# Fitting an antibody to a bacterial Nudix protein

A tyrosine set in a helix, just ahead of a stretch rich in lysine and arginine, is the most distinctive residue of this site. The target is a bacterial Nudix hydrolase domain-containing protein, and the binder is an antibody Fv. All structures and outcomes here are model predictions, and experiments might show something different.

Target sequence: MKKGIDFIGVSVGALIVNDERKILLTKRSKNARNARNHWEAPGGAVHFWEKREDAIKREIKEELGIEIEISGVLQVADEILPKDKQHWLATTYLAKIKRGTPKIMEPEKCDEIGWFFLNNLPKPISYITYLDLKEYKKRLRNRR

Starting design: VH: QITLKESGPTLVKPTQTLTLTCTVSGFSLTDSVFHWIRQPPGKALEWLGVIQFNDNENYNAAFMSRLTITKDNSKNQVVLTMNNMDPVDTATYYCAREDEFFDHFDYWGQGTLVTVSS VL: DIQMTQSPSSLSASVGDRVTITCKASQDIEIDLAWYQQKPGKAPKLLIYDTSNLYTGVPDRFSGSGYGTDFTFTISSLQPEDIATYFCQQNDRNTWTFGQGTKLEIK

The two are predicted to dock like this:
């Protein structure tokens, strides 16, 4: 049985923001099964018996070679992808870099990484990252 | 100048399939999120569905078995297909762009009235 | 689904009057509410987003307030060109539902 295909998968992501208010995004490989060439917040699936916070720290280390500090939960979303026949329950954390400089550790899965301002995002954006950025924008507006 | 314009048949017979086209100009189709919304005569607006950046689709549950929304980037078009039309589906159909900061509809087409009758 | 209930359903007022319309959400939507104006035979026009922010080019006689489930739309001094139907729209949790509208007429 395959996570997110045969039953609802559990995934995590991190919206990583630096001191300049730029957001770290990764571009999915042109050979990816879904959201090919789309930009997204980095993340992945939660393993059996793994806590979500441990999962996101592990995924970020594996994908980008950095350690992150989690500030809190940005959102929990129903990531329903009918075209890809996938369904995920996705938790996105707000985070900052604790240690290291991001680099592509898994080039077969990721074509590019970059830092972007909210008002100058790369395109196209994956569905889950679109939901994350909407929530992040609302939080910035509410703090004014 | 940003514009959206709906086009398609104005009269459809019951059980037929409706195809409406929204032609956009003044912005990139791949950079925007588009919605289809309808308004039956004298009634409230009803959200039908959305097509996202990655061509992912989400539909109002009441209509999801009958709706398909697609994009054709080469023609700057967003297309609504609605199967098995019924007289209760008589309405003005609008396409609308979601604001680039998300969540509200900053540009609407002029709308097209579709009448479903024998 | 989040239901949006407006009151009143219709309203008649004189030029210069203060007009108030309310919108109630069935669930907490924080500030995720927009207000639209629709004139007969025309597409809706966005007036207010995120509860209280005026969209570009909208006169400052229009205003909005609220939080959570209870929202208010106000025209401080009604003008003849304000004859229209007004409705709210929620955009919380990536769903879109509209209030049934308030038809505004001039006495």
């Amino acid at each position: 049985m395959k996570k997110g295909i045969d039953f609802i998968g559990v995934s995590v992501g991190a919206l990583i923001v630096n001191d300049e208010r730029k957001i770290l995004l990764t571009k999915r490989s042109k050979n990816a099964r879904n959201a090919r060439n789309h930009w997204e917040a980095p993340g992945g699936a939660v393993h059996f018996w793994e806590k979500r916070e441990d999962a996101i720290k592990r995924e970020i280390k594996e994908e980008l070679g950095i350690e992150i500090e989690i500030s809190g939960v940005l959102q929990v979303a129903d990531e329903i992808l009918p075209k890809d026949k996938q369904h995920w329950l996705a938790t996105t954390y707000l985070a900052k870099i604790k240690r290291g400089t991001p680099k592509i550790m898994e080039p077969e899965k990721c074509d590019e990484i970059g830092w972007f301002f909210l008002n100058n995002l790369p395109k196209p954006i994956s569905y889950i990252t679109y939901l994350d950025l909407k929530e992040y924008k609302k939080r910035l507006r509410n703090r004014r | 100048q940003i514009t959206l314009k709906e086009s398609g048949p104005t009269l459809v017979k019951p059980t037929q399939t409706l195809t409406l086209t929204c032609t956009v100009s003044g912005f990139s189709l791949t950079d925007s999120v588009f919605h289809w919304i309808r308004q039956p005569p004298g009634k409230a607006l009803e959200w039908l569905g959305v097509i996202q950046f990655n061509d992912n689709e989400n539909y109002n549950a009441a209509f999801m078995s009958r709706l398909t929304i697609t994009k054709d980037n080469s023609k700057n078009q967003v297309v609504l297909t609605m199967n098995n039309m019924d007289p209760v589906d008589t309405a003005t159909y609008y396409c609308a762009r979601e604001d680039e900061f998300f969540d509200h509809f900053d540009y609407w087409g002029q709308g097209t009235l579709v009448t479903v009758s024998s | 689904d989040i239901q949006m209930t407006q009151s009143p359903s219709s309203l008649s007022a004189s030029v210069g009057d203060r007009v108030t319309i309310t919108c109630k959400a069935s669930q907490d939507i924080e500030i995720d509410l927009a207000w639209y104006q629709q004139k007969p035979g025309k597409a809706p026009k966005l007036l207010i987003y995120d509860t209280s922010n005026l969209y570009t080019g909208v006169p400052d006689r229009f205003s909005g307030s609220g939080y959570g489930t209870d929202f208010t739309f106000t025209i401080s001094s009604l003008q003849p060109e304000d004859i229209a139907t007004y409705f709210c729209q929620q955009n919380d949790r990536n769903t879109w539902t509209f209030g049934q509208g308030t038809k505004l007429e001039i006495k």

Binder residues are marked heavy or light, and numbering runs sequentially along each chain rather than by an antibody scheme.

## Step 1. Heavy N56H

The starting design has no reliable placement on the target, so this CDR-H2 asparagine has no known partners. Which way does heavy N56H shift affinity?

Neither way; predicted affinity is about unchanged. The histidine rests against target Y127, but that brings no clear benefit, and the starting design stays.

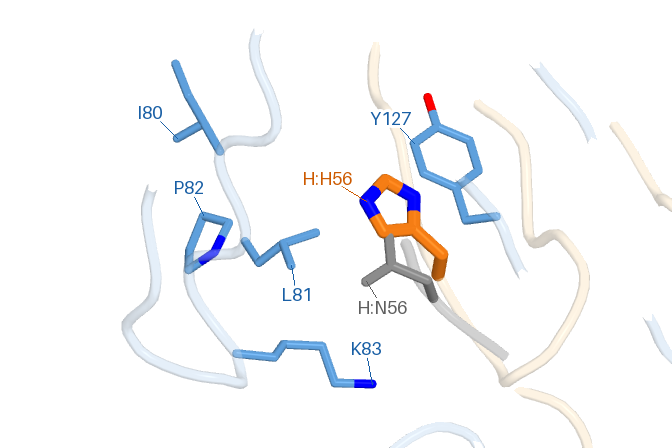
Heavy N56H, with the old side chain gray, the new one orange, and target residues including L81, K83 and Y127 blue. Only one of the repeated predictions is pictured each time, with dashes for its possible hydrogen bonds; the text goes by what most predictions agree on, which may be fewer bonds.

## Step 2. Heavy D103Y and light N94I

These positions lie in CDR-H3 and CDR-L3, both without defined contacts. Do heavy D103Y and light N94I together give better affinity than the starting design has?

No, computed affinity is poorer, and both are dropped. The binder still lacks a dependable pose, and neither substitution can be blamed alone.

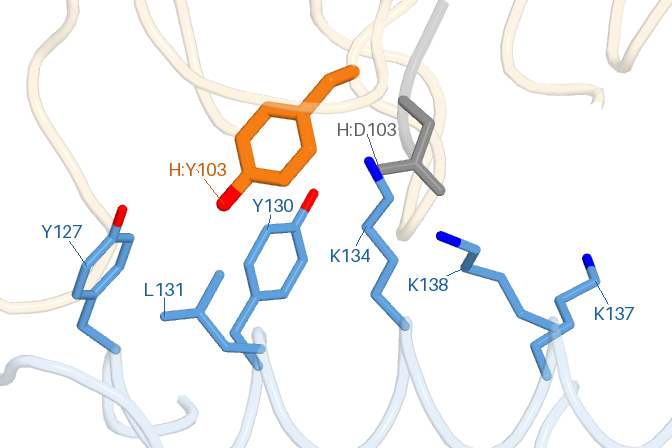
Heavy D103Y, shown with target Y130, K134, K137 and K138.

## Step 3. Heavy F102L

This CDR-H3 phenylalanine likewise has no assignable partners. Is binding enhanced when heavy F102L trades its ring for a smaller, branched side chain?

No, modelled binding is diminished, so phenylalanine stays. No trustworthy pose emerges to explain why.

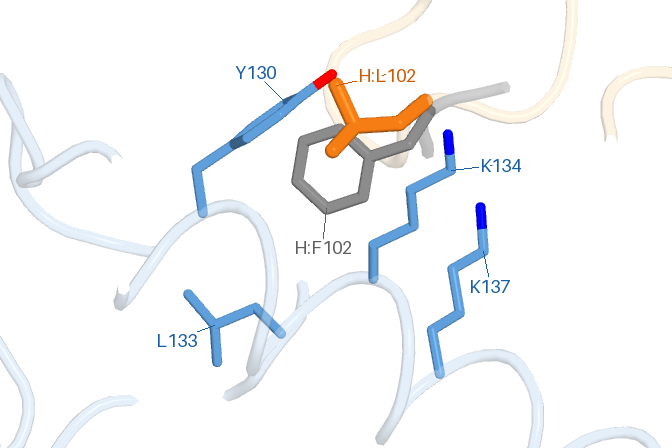
Heavy F102L, shown with target Y130, L133, K134 and K137.

## Step 4. Heavy D55V

Heavy D55V replaces a CDR-H2 aspartate of unknown contacts with a nonpolar valine. In which direction does affinity move?

Downward, by prediction, and the aspartate is retained. Losing negative charge may be costly against so basic a site, though the binder's position remains unresolved.

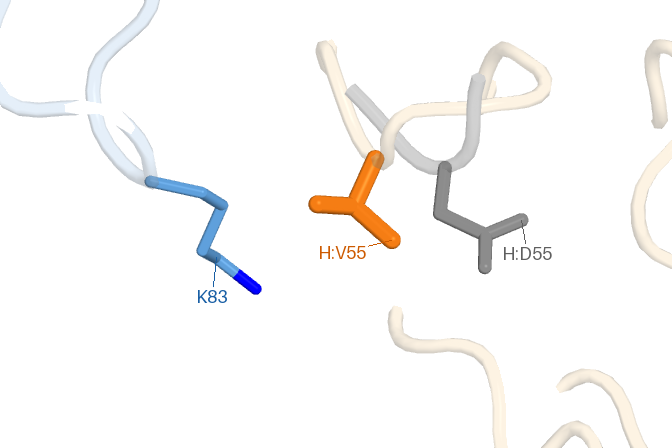
Heavy D55V, shown with target K83.

## Step 5. Heavy F53Y and light I31L

Heavy F53Y adds a hydroxyl in CDR-H2, and light I31L moves a methyl branch in CDR-L1. Neither old residue has established contacts. Does the pair improve on the starting design?

Yes, predicted affinity is far better, and both are carried forward. Heavy Y53 lies against target P124, I125 and Y130, while light L31 meets target R141. Together they may steady opposite ends of the interface, but this step cannot divide the credit.

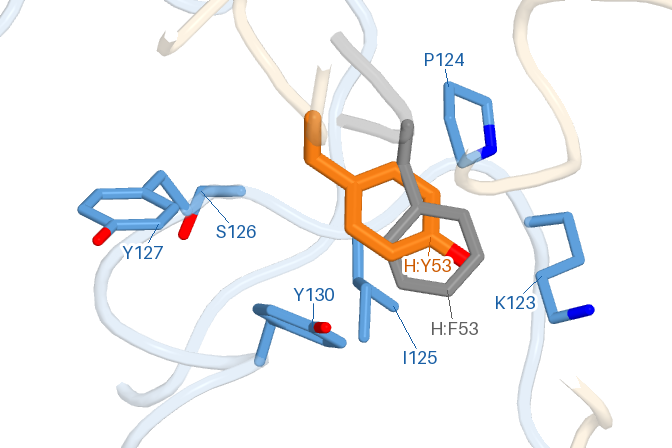
Heavy F53Y, shown with target P124, I125, Y127 and Y130.

## Step 6. Light D50P

Light D50, in CDR-L2, forms salt bridges with target K137 and R141 and also presses against that arginine. Is binding enhanced by light D50P?

No, computed binding is greatly diminished, and the aspartate stays. The binder can no longer be placed reliably. Proline removes the charge and restricts the backbone, either of which could be responsible.

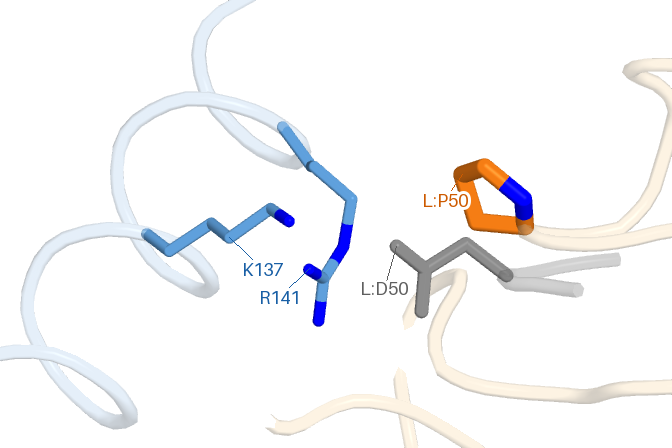
Light D50P, shown with target K137 and R141.

## Step 7. Heavy F101N

Heavy F101, in CDR-H3, touches target N119 and hydrogen-bonds through its backbone to target K137. Which way does heavy F101N shift affinity?

Upward; predicted affinity rises, making this the best design so far. The backbone bond survives, while the contact with target N119 goes. Heavy N54 gains contact with target H38, heavy Y53 leaves target Y130, and heavy N56 loses its hydrogen bond to target Y127. These changes do not clearly explain the gain, though a smaller, polar residue may suit the loop better.

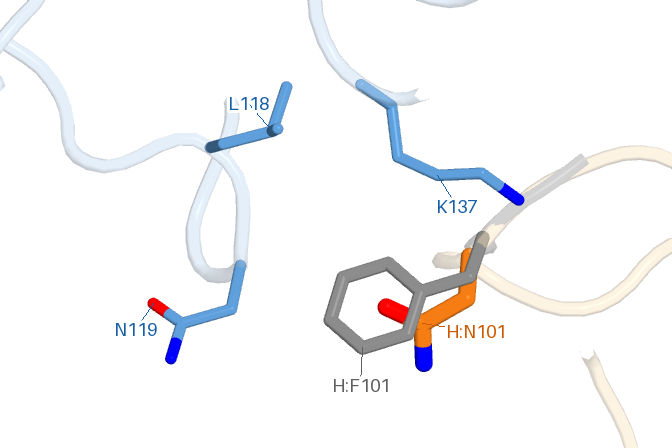
Heavy F101N, shown with target L118, N119 and K137.

## Step 8. Light D32W

Light D32, in CDR-L1, makes a salt bridge with target R141. Does light D32W give better affinity than the best design so far?

No, modelled affinity is poorer, and the substitution is dropped. Tryptophan leans on target K138 and R141, and heavy Y53 regains target Y130. However, heavy E98 and D103 stop packing against target Y130 and K134, respectively. The added bulk probably cannot repay the lost charge pair.

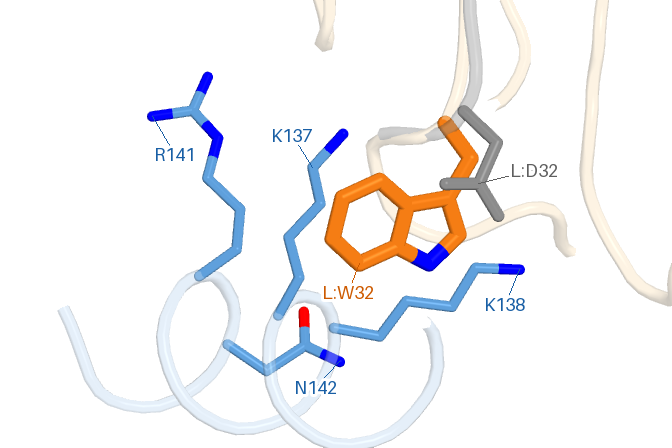
Light D32W, shown with target K137, K138, R141 and N142.

## Step 9. Heavy N56H

Heavy N56 now sits against target Y127 without a hydrogen bond. Is binding enhanced by heavy N56H in this setting?

Yes, predicted binding is enhanced, and histidine is carried forward. It both touches and hydrogen-bonds to target Y127. Heavy N54 leaves target H38 and bonds to the backbone of target Y127, while heavy V33 and Y53 close on target Y130. This substitution is neutral in step 1, so its value seems to depend on the changes adopted since.

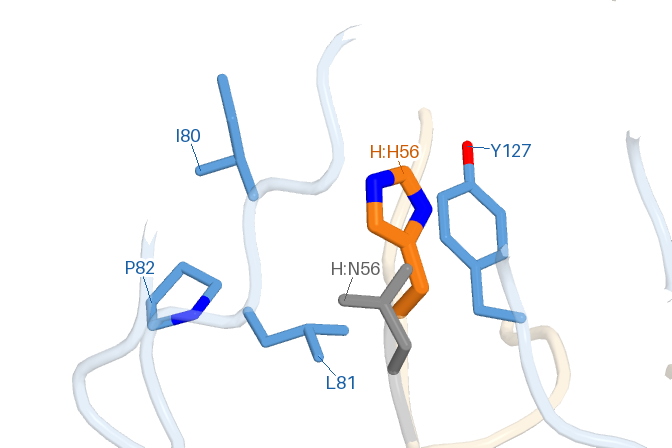
Heavy N56H, shown with target I80, L81, P82 and Y127.

## Step 10. Heavy F102L

Heavy F102 now nestles among target Y130, L133, K134 and K137. Where does heavy F102L send affinity this time?

Sharply downward, by prediction, so phenylalanine stays. Leucine only grazes target R141. Heavy Y53 also loses target I125, and heavy N54 loses both its bond and its packing with target Y127. The broad ring probably fills this patch of helix, including the lysines' nonpolar stems, as leucine cannot.

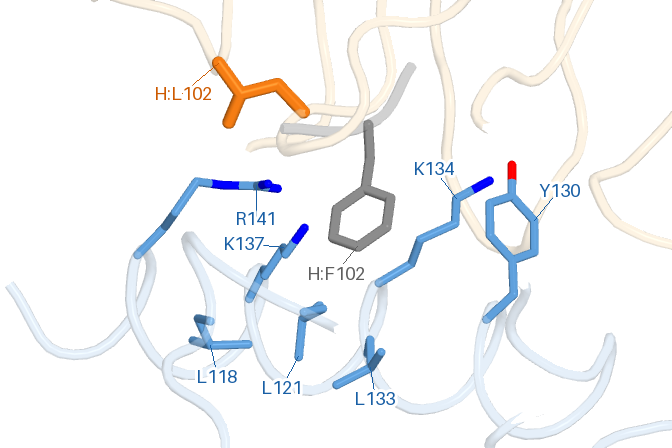
Heavy F102L, shown with target Y130, L133, K134, K137 and R141.

## Step 11. Heavy Q52L

Heavy Q52, in CDR-H2, contacts target Y127 and Y130. Does heavy Q52L give better affinity than the best design so far?

No, computed affinity is poorer, and glutamine is retained. Leucine touches the same tyrosines, and the backbone of heavy D31 gains a hydrogen bond to target K123. Yet heavy Y53 parts from target Y130, and heavy N54 from target Y127, suggesting that the cost lies in disturbed neighbors.

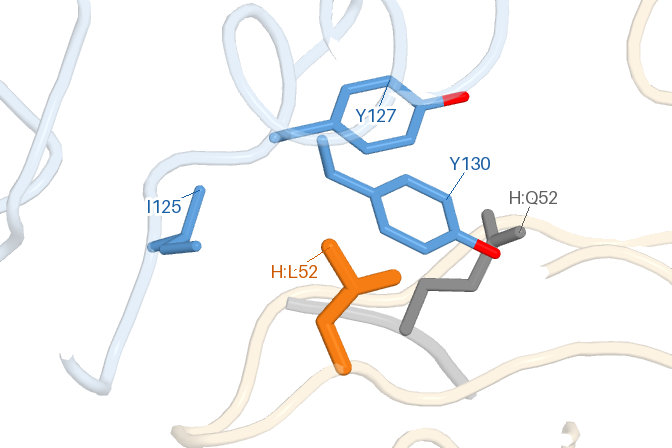
Heavy Q52L, shown with target I125, Y127 and Y130.

## Step 12. Light D50L

Light D50 still pairs with target K137 and R141. Is binding enhanced by light D50L, which offers a similar shape without charge?

No, modelled binding is much weaker, and the substitution is rejected. Leucine still touches target R141, but both salt bridges vanish. Heavy V33 also loses target Y130, and heavy H56 its bond to target Y127. With both proline and leucine faring so badly, the missing charge is the likeliest common cause.

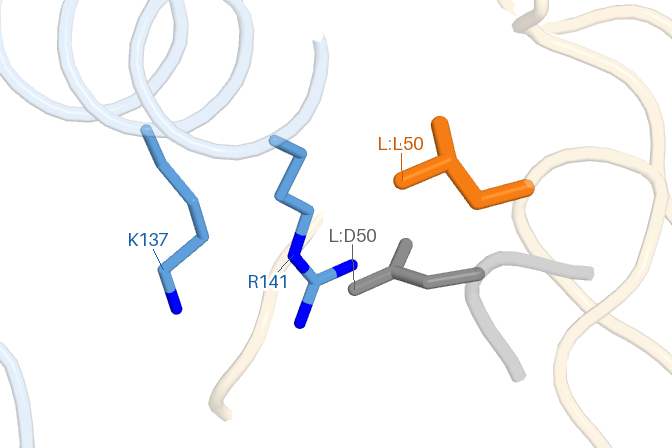
Light D50L, shown with target K137 and R141.

## Step 13. Heavy E100Y

Heavy E100, in CDR-H3, only brushes target K123. In which direction does heavy E100Y move affinity?

Downward; predicted affinity drops, and glutamate stays. Tyrosine makes fuller contact with target K123, so the contacts do not explain the loss. Glutamate may supply longer-range attraction to the positive surface.

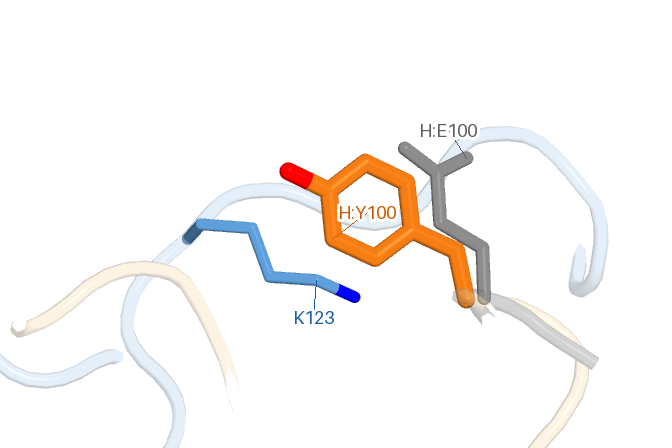
Heavy E100Y, shown with target K123.

## Step 14. Light L31I

Light L31 rests on target R141. Does light L31I, which restores the starting residue, give better affinity?

No, computed affinity is poorer, so leucine remains. Isoleucine also reaches target R141, but light D50 no longer packs against that arginine. Branching nearer the backbone may alter the local fit. This reversal supports a contribution from the light-chain half of step 5.

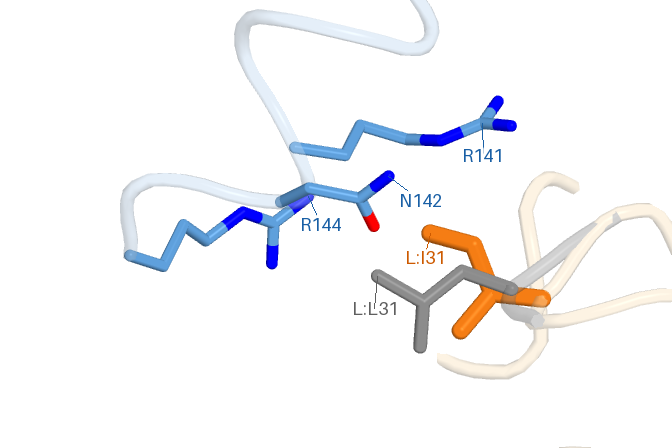
Light L31I, shown with target R141, N142 and R144.

## Step 15. Light E30Q

Light E30, in CDR-L1, hydrogen-bonds to target N142. Is binding enhanced by light E30Q?

No, predicted binding is essentially unaltered, and glutamate is kept. Glutamine bonds to the same neutral partner, which suggests that charge matters little here.

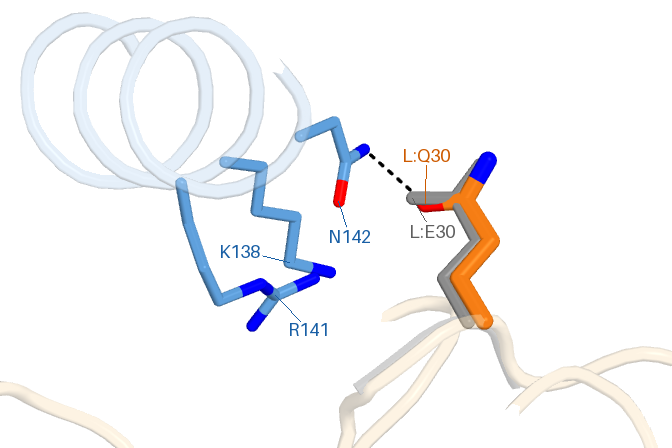
Light E30Q, shown with target K138, R141 and N142.

## Step 16. Heavy F102I

The ring of heavy F102 lies against target Y130, L133, K134 and K137. Which way does heavy F102I shift affinity?

Steeply downward, as modelled, and phenylalanine stays. The variant has no dependable pose. Together with the leucine results, this suggests that the position needs a large, flat ring beyond mere hydrophobicity.

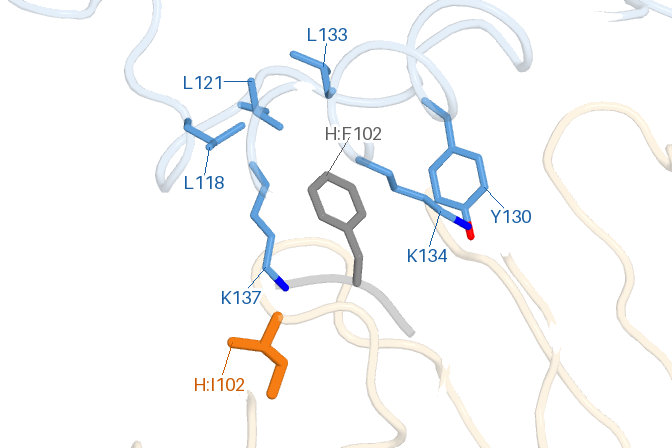
Heavy F102I laid onto the earlier design's pose, shown with target Y130, L133, K134 and K137.

## Which design comes out best?

The overall best carries heavy F53Y, N56H and F101N with light I31L. Its predicted binding is far better than that of the starting design, with moderate confidence in the modelled interface.

Final design: VH: QITLKESGPTLVKPTQTLTLTCTVSGFSLTDSVFHWIRQPPGKALEWLGVIQYNDHENYNAAFMSRLTITKDNSKNQVVLTMNNMDPVDTATYYCAREDENFDHFDYWGQGTLVTVSS VL: DIQMTQSPSSLSASVGDRVTITCKASQDIELDLAWYQQKPGKAPKLLIYDTSNLYTGVPDRFSGSGYGTDFTFTISSLQPEDIATYFCQQNDRNTWTFGQGTKLEIK

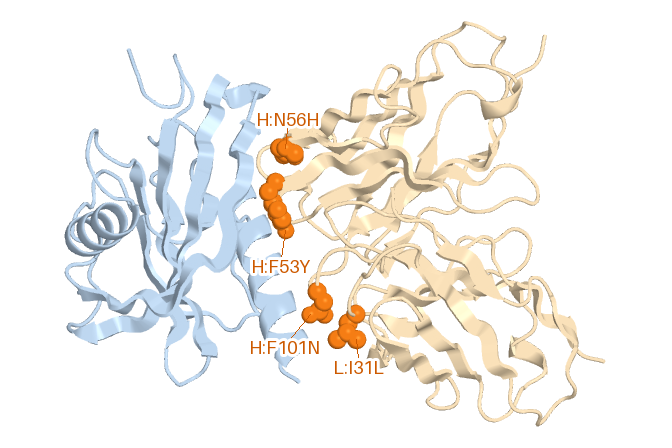
The whole final complex, with the target pale blue, the binder pale orange, and side chains that differ from the start as orange spheres.

## What does this target want from a binder?

The predictions favor an aromatic center bordered by acids. Heavy F102 supplies the ring against target Y130, L133, K134 and K137. Light D50 pairs with target K137 and R141, and light D32 with target R141, where leucine is preferred to isoleucine at neighboring light position 31. Heavy D55, heavy D103 and light D92 add salt bridges to target K83, K134 and K138, respectively, though only the first is tested alone.

Around target Y127 and Y130, the predictions favor side chains that combine packing with polarity: heavy Q52, Y53, N54, H56 and E98. Asparagine is preferred to phenylalanine at heavy position 101, while light position 30 accepts either acid or amide.

The changes to avoid are leucine or isoleucine at heavy position 102, leucine at heavy position 52, and trading the acids near this basic surface for nonpolar or aromatic residues, even when the replacement touches more of the target.